# Side-chain requirements of a nanobody against a MoaD/ThiS family protein

The site considered here, on a MoaD/ThiS family protein from Candidatus Lokiarchaeota, poses a problem of mixed chemistry. Its strands and neighbouring loops present aliphatic and aromatic side chains interspersed with lysine and arginine. A binder must cover the nonpolar surface without burying those charges unpaired or depriving backbone groups of hydrogen bonds.

Target sequence: MKEMNSITIELRIFANLRDILGFKITKLDITKGSTIRDLLFYIRDNFSAGADFIQNVLDSTGEKMLPYVKILINGRILMGSNLLKTEINEENSVIAIFPPVGGG

Starting binder, a 119-residue nanobody (VHH): QVQLAETGGGLVQPGGARTLSCAASESLDNLIFAGWYRQAPGKPRELVAEIFDSGVTNYGDSLKGRFTISRDNAANTVNLQMNNLAPEDTALYYCNALFSIRGDLDLYWGQGTQVTVSS

The two are predicted to dock like this:
């Protein structure tokens, strides 16, 4: 049962993250207004390979994206030092995550 | 679907310059980001430079401002200007690009072009 203020997003996973998580595309129900950081931690906590996933996206502190990780919301690249604080507010948003190139 | 073709590689003397071009079969109007990468034998692939549709650029840490990435929408190319080349810059260089085509996101890689800096 979907909670009040919940939205459904489509998560698209690229490159070696596909091997880590075992899927290319999935749908998730998240709280409207969740940040990118909240989404990344949701993936960490709710998928069996979540620990491996998060180590390929965030630094060891969990406060910064690893260099060259790319995240798109609805085809628009997120930029800047506040990237992780960007909110996801729209039903059926498409979130795409690309790990650093070089591993795969 | 989309094809990326690198040109501009070859032999170059130390201290020399080279411009690499990545020609895309898809309009750069649909480009989200593109990048140049290199891989020397026995070493991992590394980022050289990347450019986003916003015009923002990033460069690999070891390049010391010697390399410049740019896009030429009229020629439909993403270019890498390399200056003051040294033997350690010898590598296979390739581009990638992410395009959004009718809402689909597709990442493409070129086959690569060899740059060899003689010692």
């Amino acid at each position: 049962m979907k909670e009040m203020n919940s939205i459904t997003i489509e998560l698209r996973i690229f490159a070696n993250l596909r091997d880590i998580l075992g899927f290319k595309i999935t749908k998730l129900d998240i709280t409207k207004g969740s940040t990118i950081r909240d989404l990344l931690f949701y993936i960490r906590d709710n998928f069996s390979a979540g620990a491996d996933f998060i180590q390929n996206v965030l630094d060891s502190t969990g406060e910064k994206m690893l260099p060259y990780v790319k995240i798109l919301i609805n085809g628009r690249i997120l930029m800047g030092s506040n990237l992780l604080k960007t909110e996801i507010n729209e039903e059926n948003s498409v979130i795409a995550i690309f790990p650093p190139v070089g591993g795969g | 679907q989309v094809q990326l073709a690198e040109t501009g590689g070859g032999l170059v003397q130390p201290g020399g310059a080279r411009t690499l071009s990545c020609a895309a079969s898809e309009s750069l109007d649909n480009l989200i980001f593109a990048g140049w990468y290199r891989q020397a034998p026995g070493k991992p692939r590394e980022l050289v430079a990347e450019i986003f549709d916003s015009g923002v650029t990033n460069y690999g840490d070891s390049l010391k401002g010697r390399f410049t990435i740019s896009r030429d929408n009229a020629a439909n190319t993403v270019n890498l200007q390399m200056n003051n080349l040294a033997p350690e810059d010898t590598a296979l260089y390739y581009c990638n690009a992410l395009f959004s085509i009718r809402g689909d996101l597709d990442l493409y890689w070129g086959q690569g072009t060899q740059v060899t800096v003689s010692s």

All structures and binding effects described here are computed, and none has been measured in the laboratory. Residues are numbered sequentially along each chain, without an antibody numbering scheme. Mutations always refer to the binder, and each variant is compared with its parent, the best design up to that point.

## 1. F33D and E50L

In the starting binder, Phe33 of CDR1 packs against the target's Lys70 and Ile77, while Glu50 of CDR2 forms a salt bridge with the same lysine. Following F33D and E50L, the binder is predicted to hold the target less tightly, and the parent is retained.

No reliable bound structure emerges. Although Asp33 offers a replacement negative charge, the mutations probably disrupt an arrangement in which the ring covers the lysine's hydrocarbon stem and the glutamate meets its charged tip.

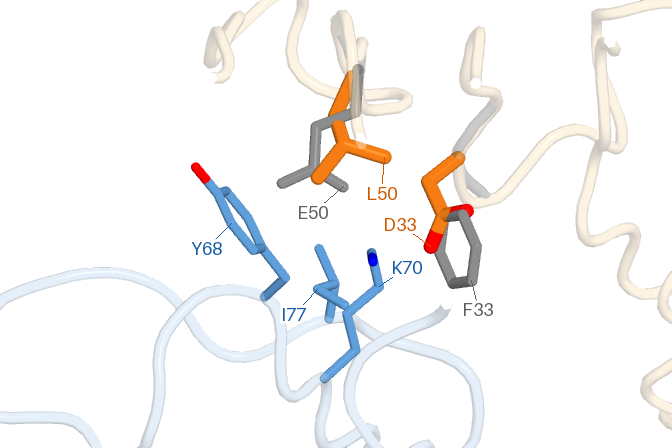
F33D and E50L laid onto the parent's pose near target Tyr68, Lys70 and Ile77, with old side chains gray, new ones orange and target residues blue. Throughout, dashed lines are the polar contacts of just the one model drawn; some don't hold up in repeat predictions, and the text doesn't count them.

## 2. E50F and G103V

E50F replaces the salt-bridge partner of target Lys70, and G103V alters a CDR3 glycine that grazes target Arg12. Predicted binding by this variant trails that of the parent, which stays in place.

The binding geometry is uncertain. Phenylalanine cannot balance the lysine's charge and valine restricts a flexible loop position, so either could be responsible.

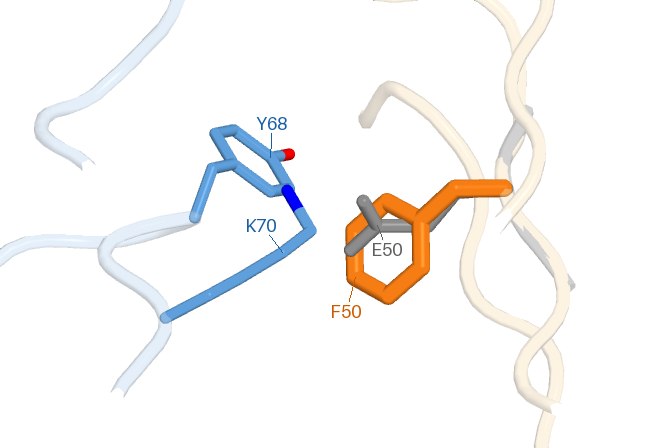
E50F laid onto the parent's pose beside target Tyr68 and Lys70.

## 3. F33W and D53S

F33W enlarges the ring lying against target Lys70 and Ile77, while D53S shortens a CDR2 residue at the edge of Ile77. When both are introduced, the modelled complex is weaker, and neither is kept.

The variant cannot be placed on the target with confidence. An indole may be too bulky here, although the loss of Asp53 could also matter.

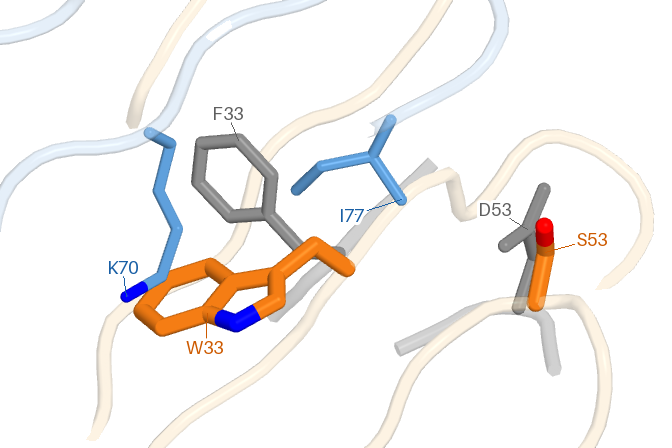
F33W and D53S with target Lys70 and Ile77.

## 4. I32L and L98N

The binder's Ile32, in CDR1, rests on target Leu72, and its Leu98, in CDR3, rests on target Phe98. Following I32L and L98N, the binder is expected to bind less tightly, so the parent stands.

No dependable pose is obtained. Setting a polar amide against an aromatic surface is the more obvious liability, but the altered branching at position 32 is not tested separately.

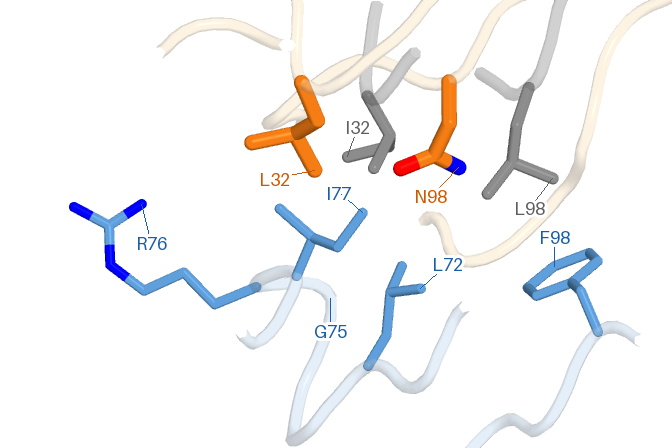
I32L and L98N with target Leu72, Gly75, Arg76, Ile77 and Phe98.

## 5. L98V

L98V shortens the side chain lying on target Phe98 while keeping it nonpolar. Computed binding by the L98V variant surpasses that of the parent, and it becomes the new parent.

Val98 still packs against Phe98, which the binder's Phe33 now reaches as well. Framework Arg45 also gains a backbone-to-backbone hydrogen bond with the target's Gly103. The smaller residue plausibly lets the two surfaces settle closer together.

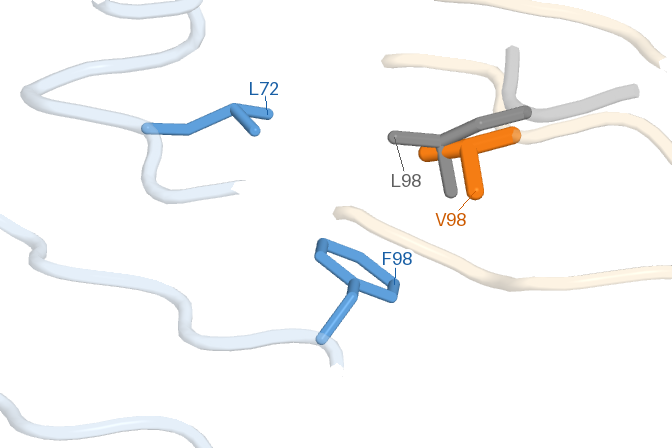
L98V with target Leu72 and Phe98.

## 6. F52L and S100Q

Phe52 of CDR2 lies across target Lys70, Ile77 and Met79, whereas Ser100 of CDR3 has no persistent contact. When F52L and S100Q are introduced, the predicted complex is much tighter, and both are carried forward.

Leu52 keeps the partners of the phenylalanine, Gln100 brushes target Gly75, and the binder's Ile32 gains packing against Ile77. Leucine may fit this surface better than a rigid ring, but these modest changes neither explain the size of the gain nor assign it to one mutation.

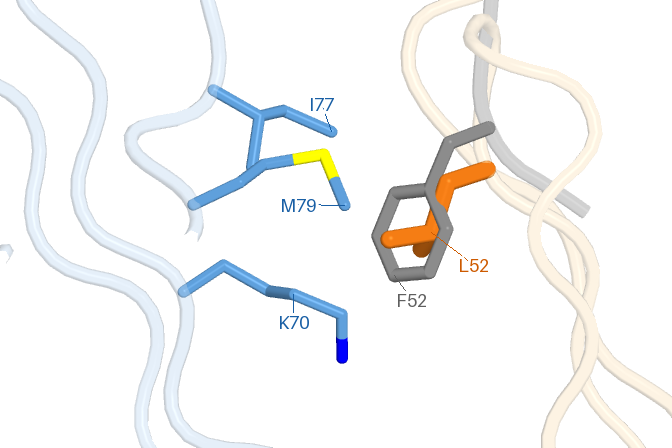
F52L with target Lys70, Ile77 and Met79.

## 7. S54G

Ser54 of CDR2 makes only glancing contact with target Met79. Following S54G, the binder is predicted to bind less tightly, and serine is retained.

Gly54 has no lasting contact with the target. Because the original contact is so light, greater loop flexibility may contribute to the loss.

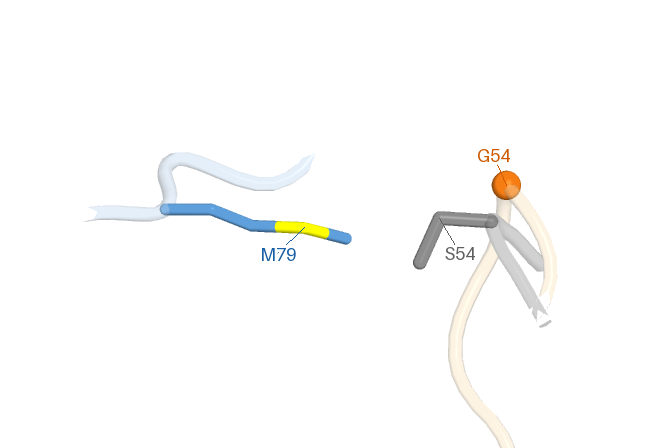
S54G beside target Met79.

## 8. D106Y and L107Y

In CDR3, Asp106 grazes target Phe14, and Leu107 has no stable partner. Modelled binding by the D106Y and L107Y variant falls below that of the parent, and it is set aside.

Tyr107 packs against target Phe14 and Ala15, while Tyr106 makes no sustained contact. The added packing may be outweighed by loss of the aspartate or by strain in the loop; the contacts alone do not settle the matter.

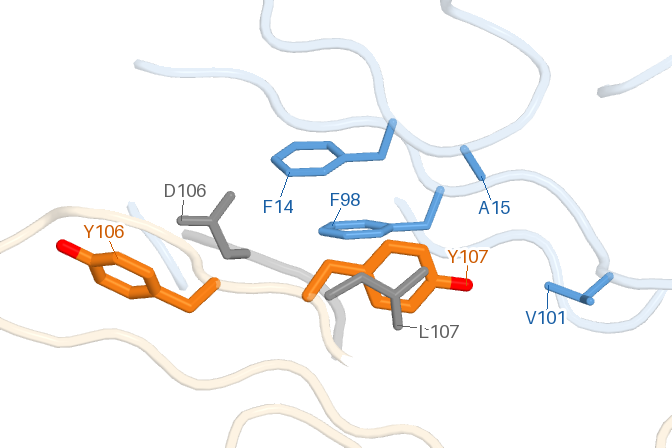
L107Y and D106Y with target Phe14, Ala15, Phe98 and Val101.

## 9. F33L

The binder's Phe33 now touches target Lys70, Ile77 and Phe98. When F33L is introduced, the computed complex is far weaker, and phenylalanine is kept.

No credible pose remains. This single mutation shows that hydrophobicity alone is insufficient in the model. A flat phenyl ring probably spans these partners in a way that leucine cannot, consistent with the earlier variants carrying aspartate or tryptophan.

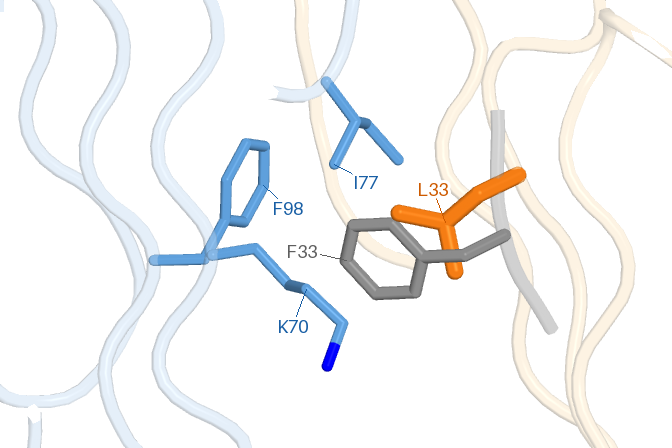
F33L with target Lys70, Ile77 and Phe98.

## 10. E50M and V56F

E50M replaces the glutamate paired with target Lys70, and V56F enlarges a CDR2 residue packed against target Met79. Following these mutations, the binder is expected to bind much less tightly, and the parent is unchanged.

The bound arrangement is unresolved. Methionine approximates the length of glutamate without its charge, which again points to the salt bridge, although crowding by Phe56 cannot be excluded.

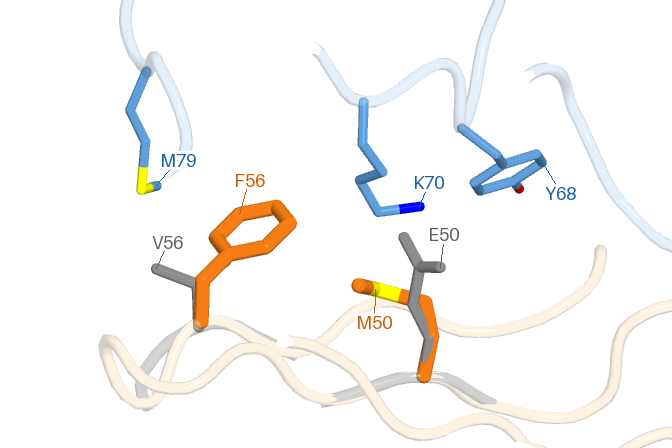
E50M and V56F laid onto the parent's pose near target Tyr68, Lys70 and Met79.

## 11. L105R

Leu105 of CDR3 sits against a nonpolar patch formed by target Phe14, Leu72 and Phe98. Predicted binding by the L105R variant lags far behind that of the parent, and leucine stays.

The model yields no trustworthy complex. A guanidinium group would be costly to strip of water on this patch, and the target's nearby Arg12 could repel it.

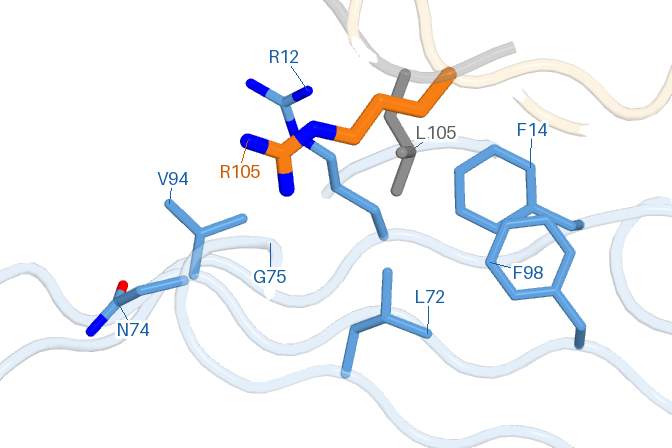
L105R with target Arg12, Phe14, Leu72 and Phe98.

## 12. Y59W and N96R

Tyr59 of CDR2 lightly contacts target Tyr68, and Asn96 of CDR3 lightly contacts target Val101. When Y59W and N96R are introduced, the modelled complex is much weaker, and both are discarded.

Trp59 forms a backbone hydrogen bond to Tyr68, while Arg96 merely skims the target from Pro99 to Gly102. The binder's Leu107 gains packing on target Phe98, but Leu52 loses Lys70. The larger side chains may shift the binder, trading a central contact for peripheral ones.

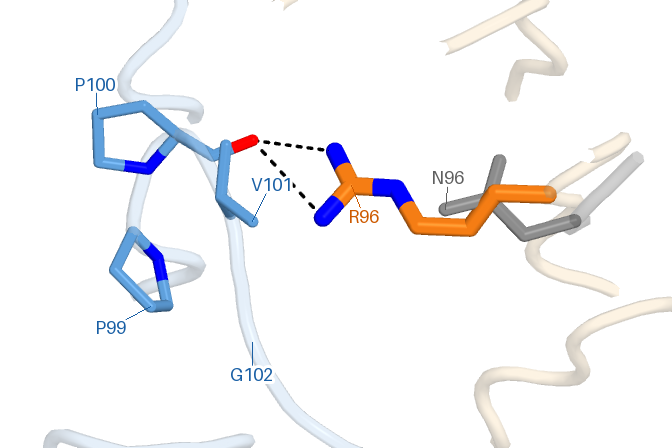
N96R with target Pro99, Pro100, Val101 and Gly102.

## 13. L52V

L52V shortens the residue that spans target Lys70, Ile77 and Met79. Following this mutation, the binder is predicted to bind far less tightly, so Leu52 remains.

Val52 retains Ile77 and Met79 but loses Lys70, and the binder's Ile32 loses its packing on Ile77. Valine appears too short to reach the lysine, which both leucine and phenylalanine do.

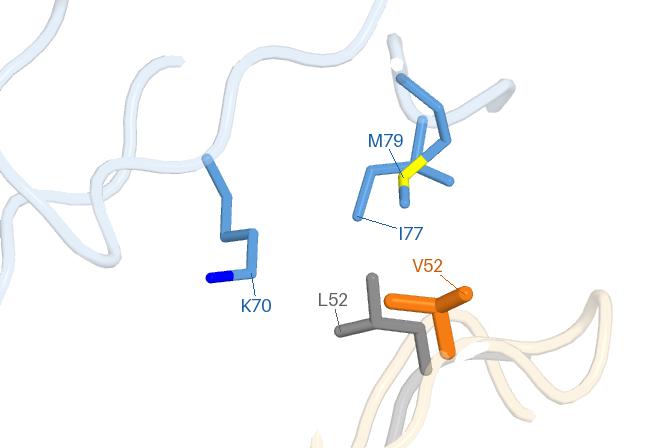
L52V with target Lys70, Ile77 and Met79.

## 14. Q100L and L105W

The binder's Gln100 brushes target Gly75, and Leu105 covers target Phe14, Leu72 and Phe98. Computed binding by the Q100L and L105W variant falls well short of the parent's, and it is not pursued.

Trp105 keeps the old partners and extends to target Arg12, Asn74, Gly75, Val94 and Ala96, while the binder's Asp106 gains a salt bridge with target Arg18. However, Leu100 has no steady contact, and Leu52 separates from Lys70. The indole may wedge the binder out of position, so that broader contact comes with a poorer fit.

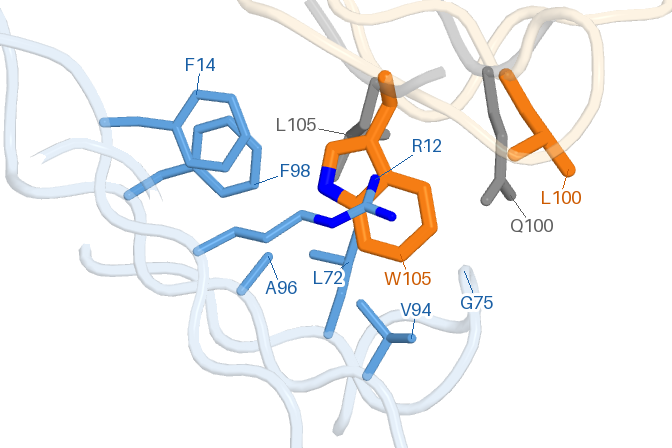
L105W and Q100L with target Arg12, Phe14, Leu72, Gly75, Val94, Ala96 and Phe98.

## 15. L52I and D53N

L52I moves the branch point of the side chain touching target Lys70, Ile77 and Met79, and D53N neutralises its neighbour at the edge of Ile77. When both are introduced, the predicted complex is far weaker, and the parent is retained.

Ile52 packs only against Ile77, which Asn53 still grazes. As with valine, branching close to the backbone seems to compromise reach, though the lost charge may contribute.

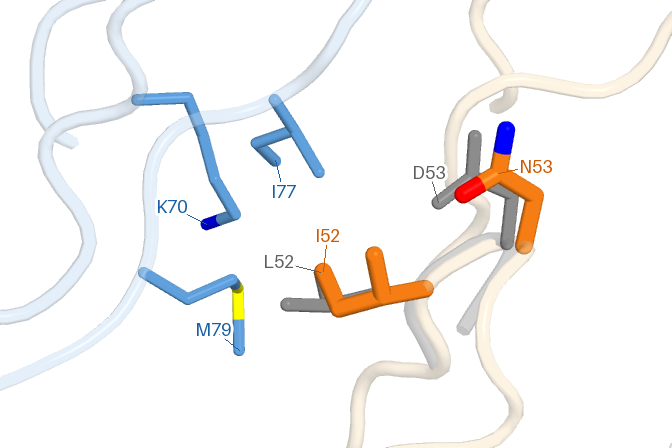
L52I and D53N with target Lys70, Ile77 and Met79.

## 16. I32Y and D106V

The binder's Ile32 packs against target Leu72 and Ile77, and Asp106 lies at the margin of target Phe14. Following I32Y and D106V, the binder is expected to bind much less tightly, and neither mutation is adopted.

No well-defined pose is found. A rigid ring may crowd position 32, or valine may disturb CDR3, where replacing Asp106 has already accompanied a predicted loss.

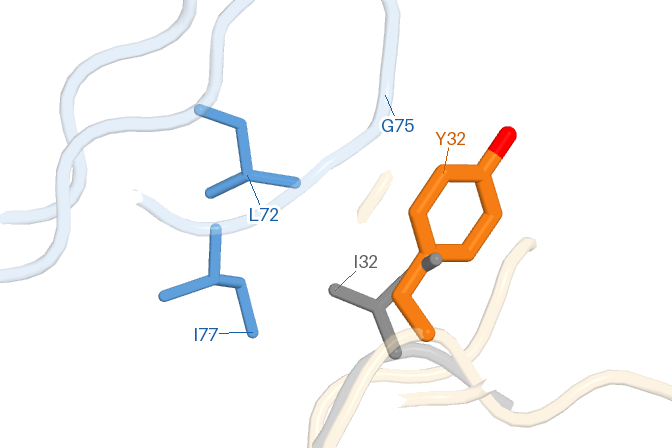
I32Y with target Leu72, Gly75 and Ile77.

## 17. I32R and G103S

I32R replaces the isoleucine on target Leu72 and Ile77, while G103S adds a small polar side chain to the binder glycine near target Arg12. Modelled binding by this variant exceeds that of the parent, and it becomes the new parent.

Arg32 gives up Ile77 but still packs on Leu72, and it hydrogen-bonds to the backbone of target Gly75. Ser103 forms a backbone hydrogen bond with Arg12. Arginine probably suits this position because its stem preserves packing while its tip finds a polar partner, but either mutation could supply the gain.

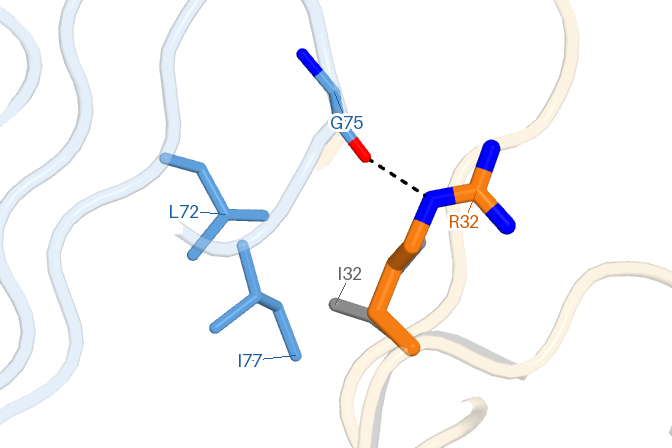
I32R with target Leu72, Gly75 and Ile77.

## 18. L52I and L107F

The binder's Leu52 spans target Lys70, Ile77 and Met79, and Leu107 now just reaches target Phe98. When L52I and L107F are introduced, the computed complex is much weaker, and the parent stands.

Phe107 packs against Phe98, while Ile52 holds Ile77 and Met79 without reaching Lys70. That contact is missing in every variant with a β-branched residue at position 52, making it the likelier explanation.

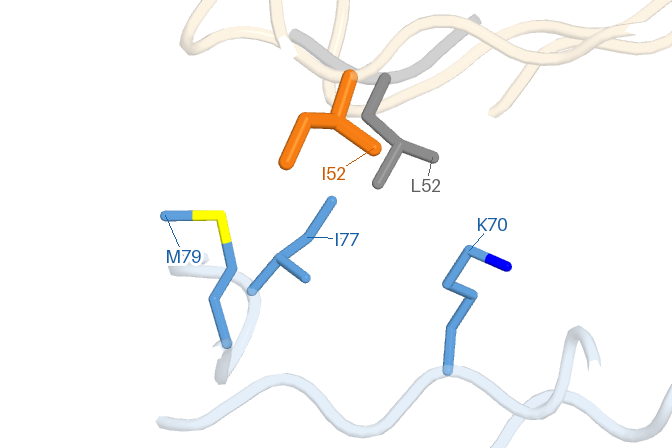
L52I with target Lys70, Ile77 and Met79.

## The final design and the requirements of the site

The best design overall is variant 17, which carries I32R, F52L, L98V, S100Q and G103S. Its interface is modelled with confidence, and it is predicted to bind far more tightly than the starting nanobody.

Final sequence: QVQLAETGGGLVQPGGARTLSCAASESLDNLRFAGWYRQAPGKPRELVAEILDSGVTNYGDSLKGRFTISRDNAANTVNLQMNNLAPEDTALYYCNAVFQIRSDLDLYWGQGTQVTVSS

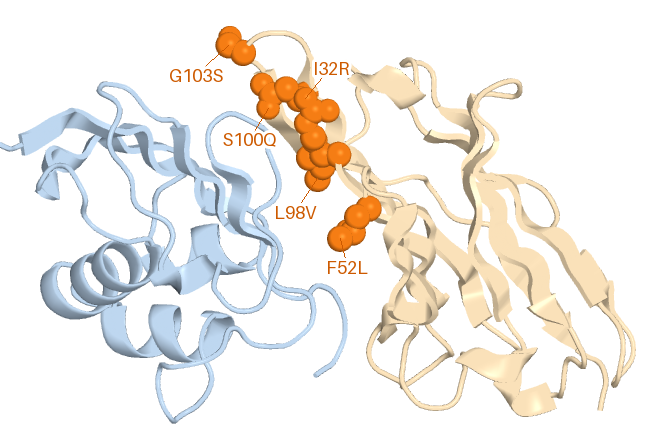
The final complex, with the target pale blue, the binder pale orange and side chains that differ from the start shown as orange spheres.

Around target Lys70, the predictions favor a glutamate at binder position 50 to pair with the charge, a phenylalanine at 33 that also reaches Ile77 and Phe98, and a leucine at 52 that also covers Ile77 and Met79. The evidence for Phe33 and Leu52 includes single mutations, whereas Glu50 is only ever replaced alongside another residue.

On the target's Phe14, Leu72 and Phe98 patch, the predictions favor aliphatic side chains of modest size: valine at binder position 98 and leucine at 105. At the rim, they favor Arg32 and Ser103 as a pair, hydrogen-bonded to target Gly75 and Arg12. The binder's Tyr37 and Trp109 against target Val101, and Leu47 and Asn58 against target Tyr68, complete the packing but remain untested. Arg45 and Tyr59 add backbone hydrogen bonds to target Gly103 and Tyr68.

The predictions disfavor removing the charge at binder position 50, replacing the phenyl ring at 33, β-branching at 52 and placing a positive charge at 105. They also argue against adding bulk simply to enlarge the interface, particularly when the new contacts come at the expense of the fit around target Lys70.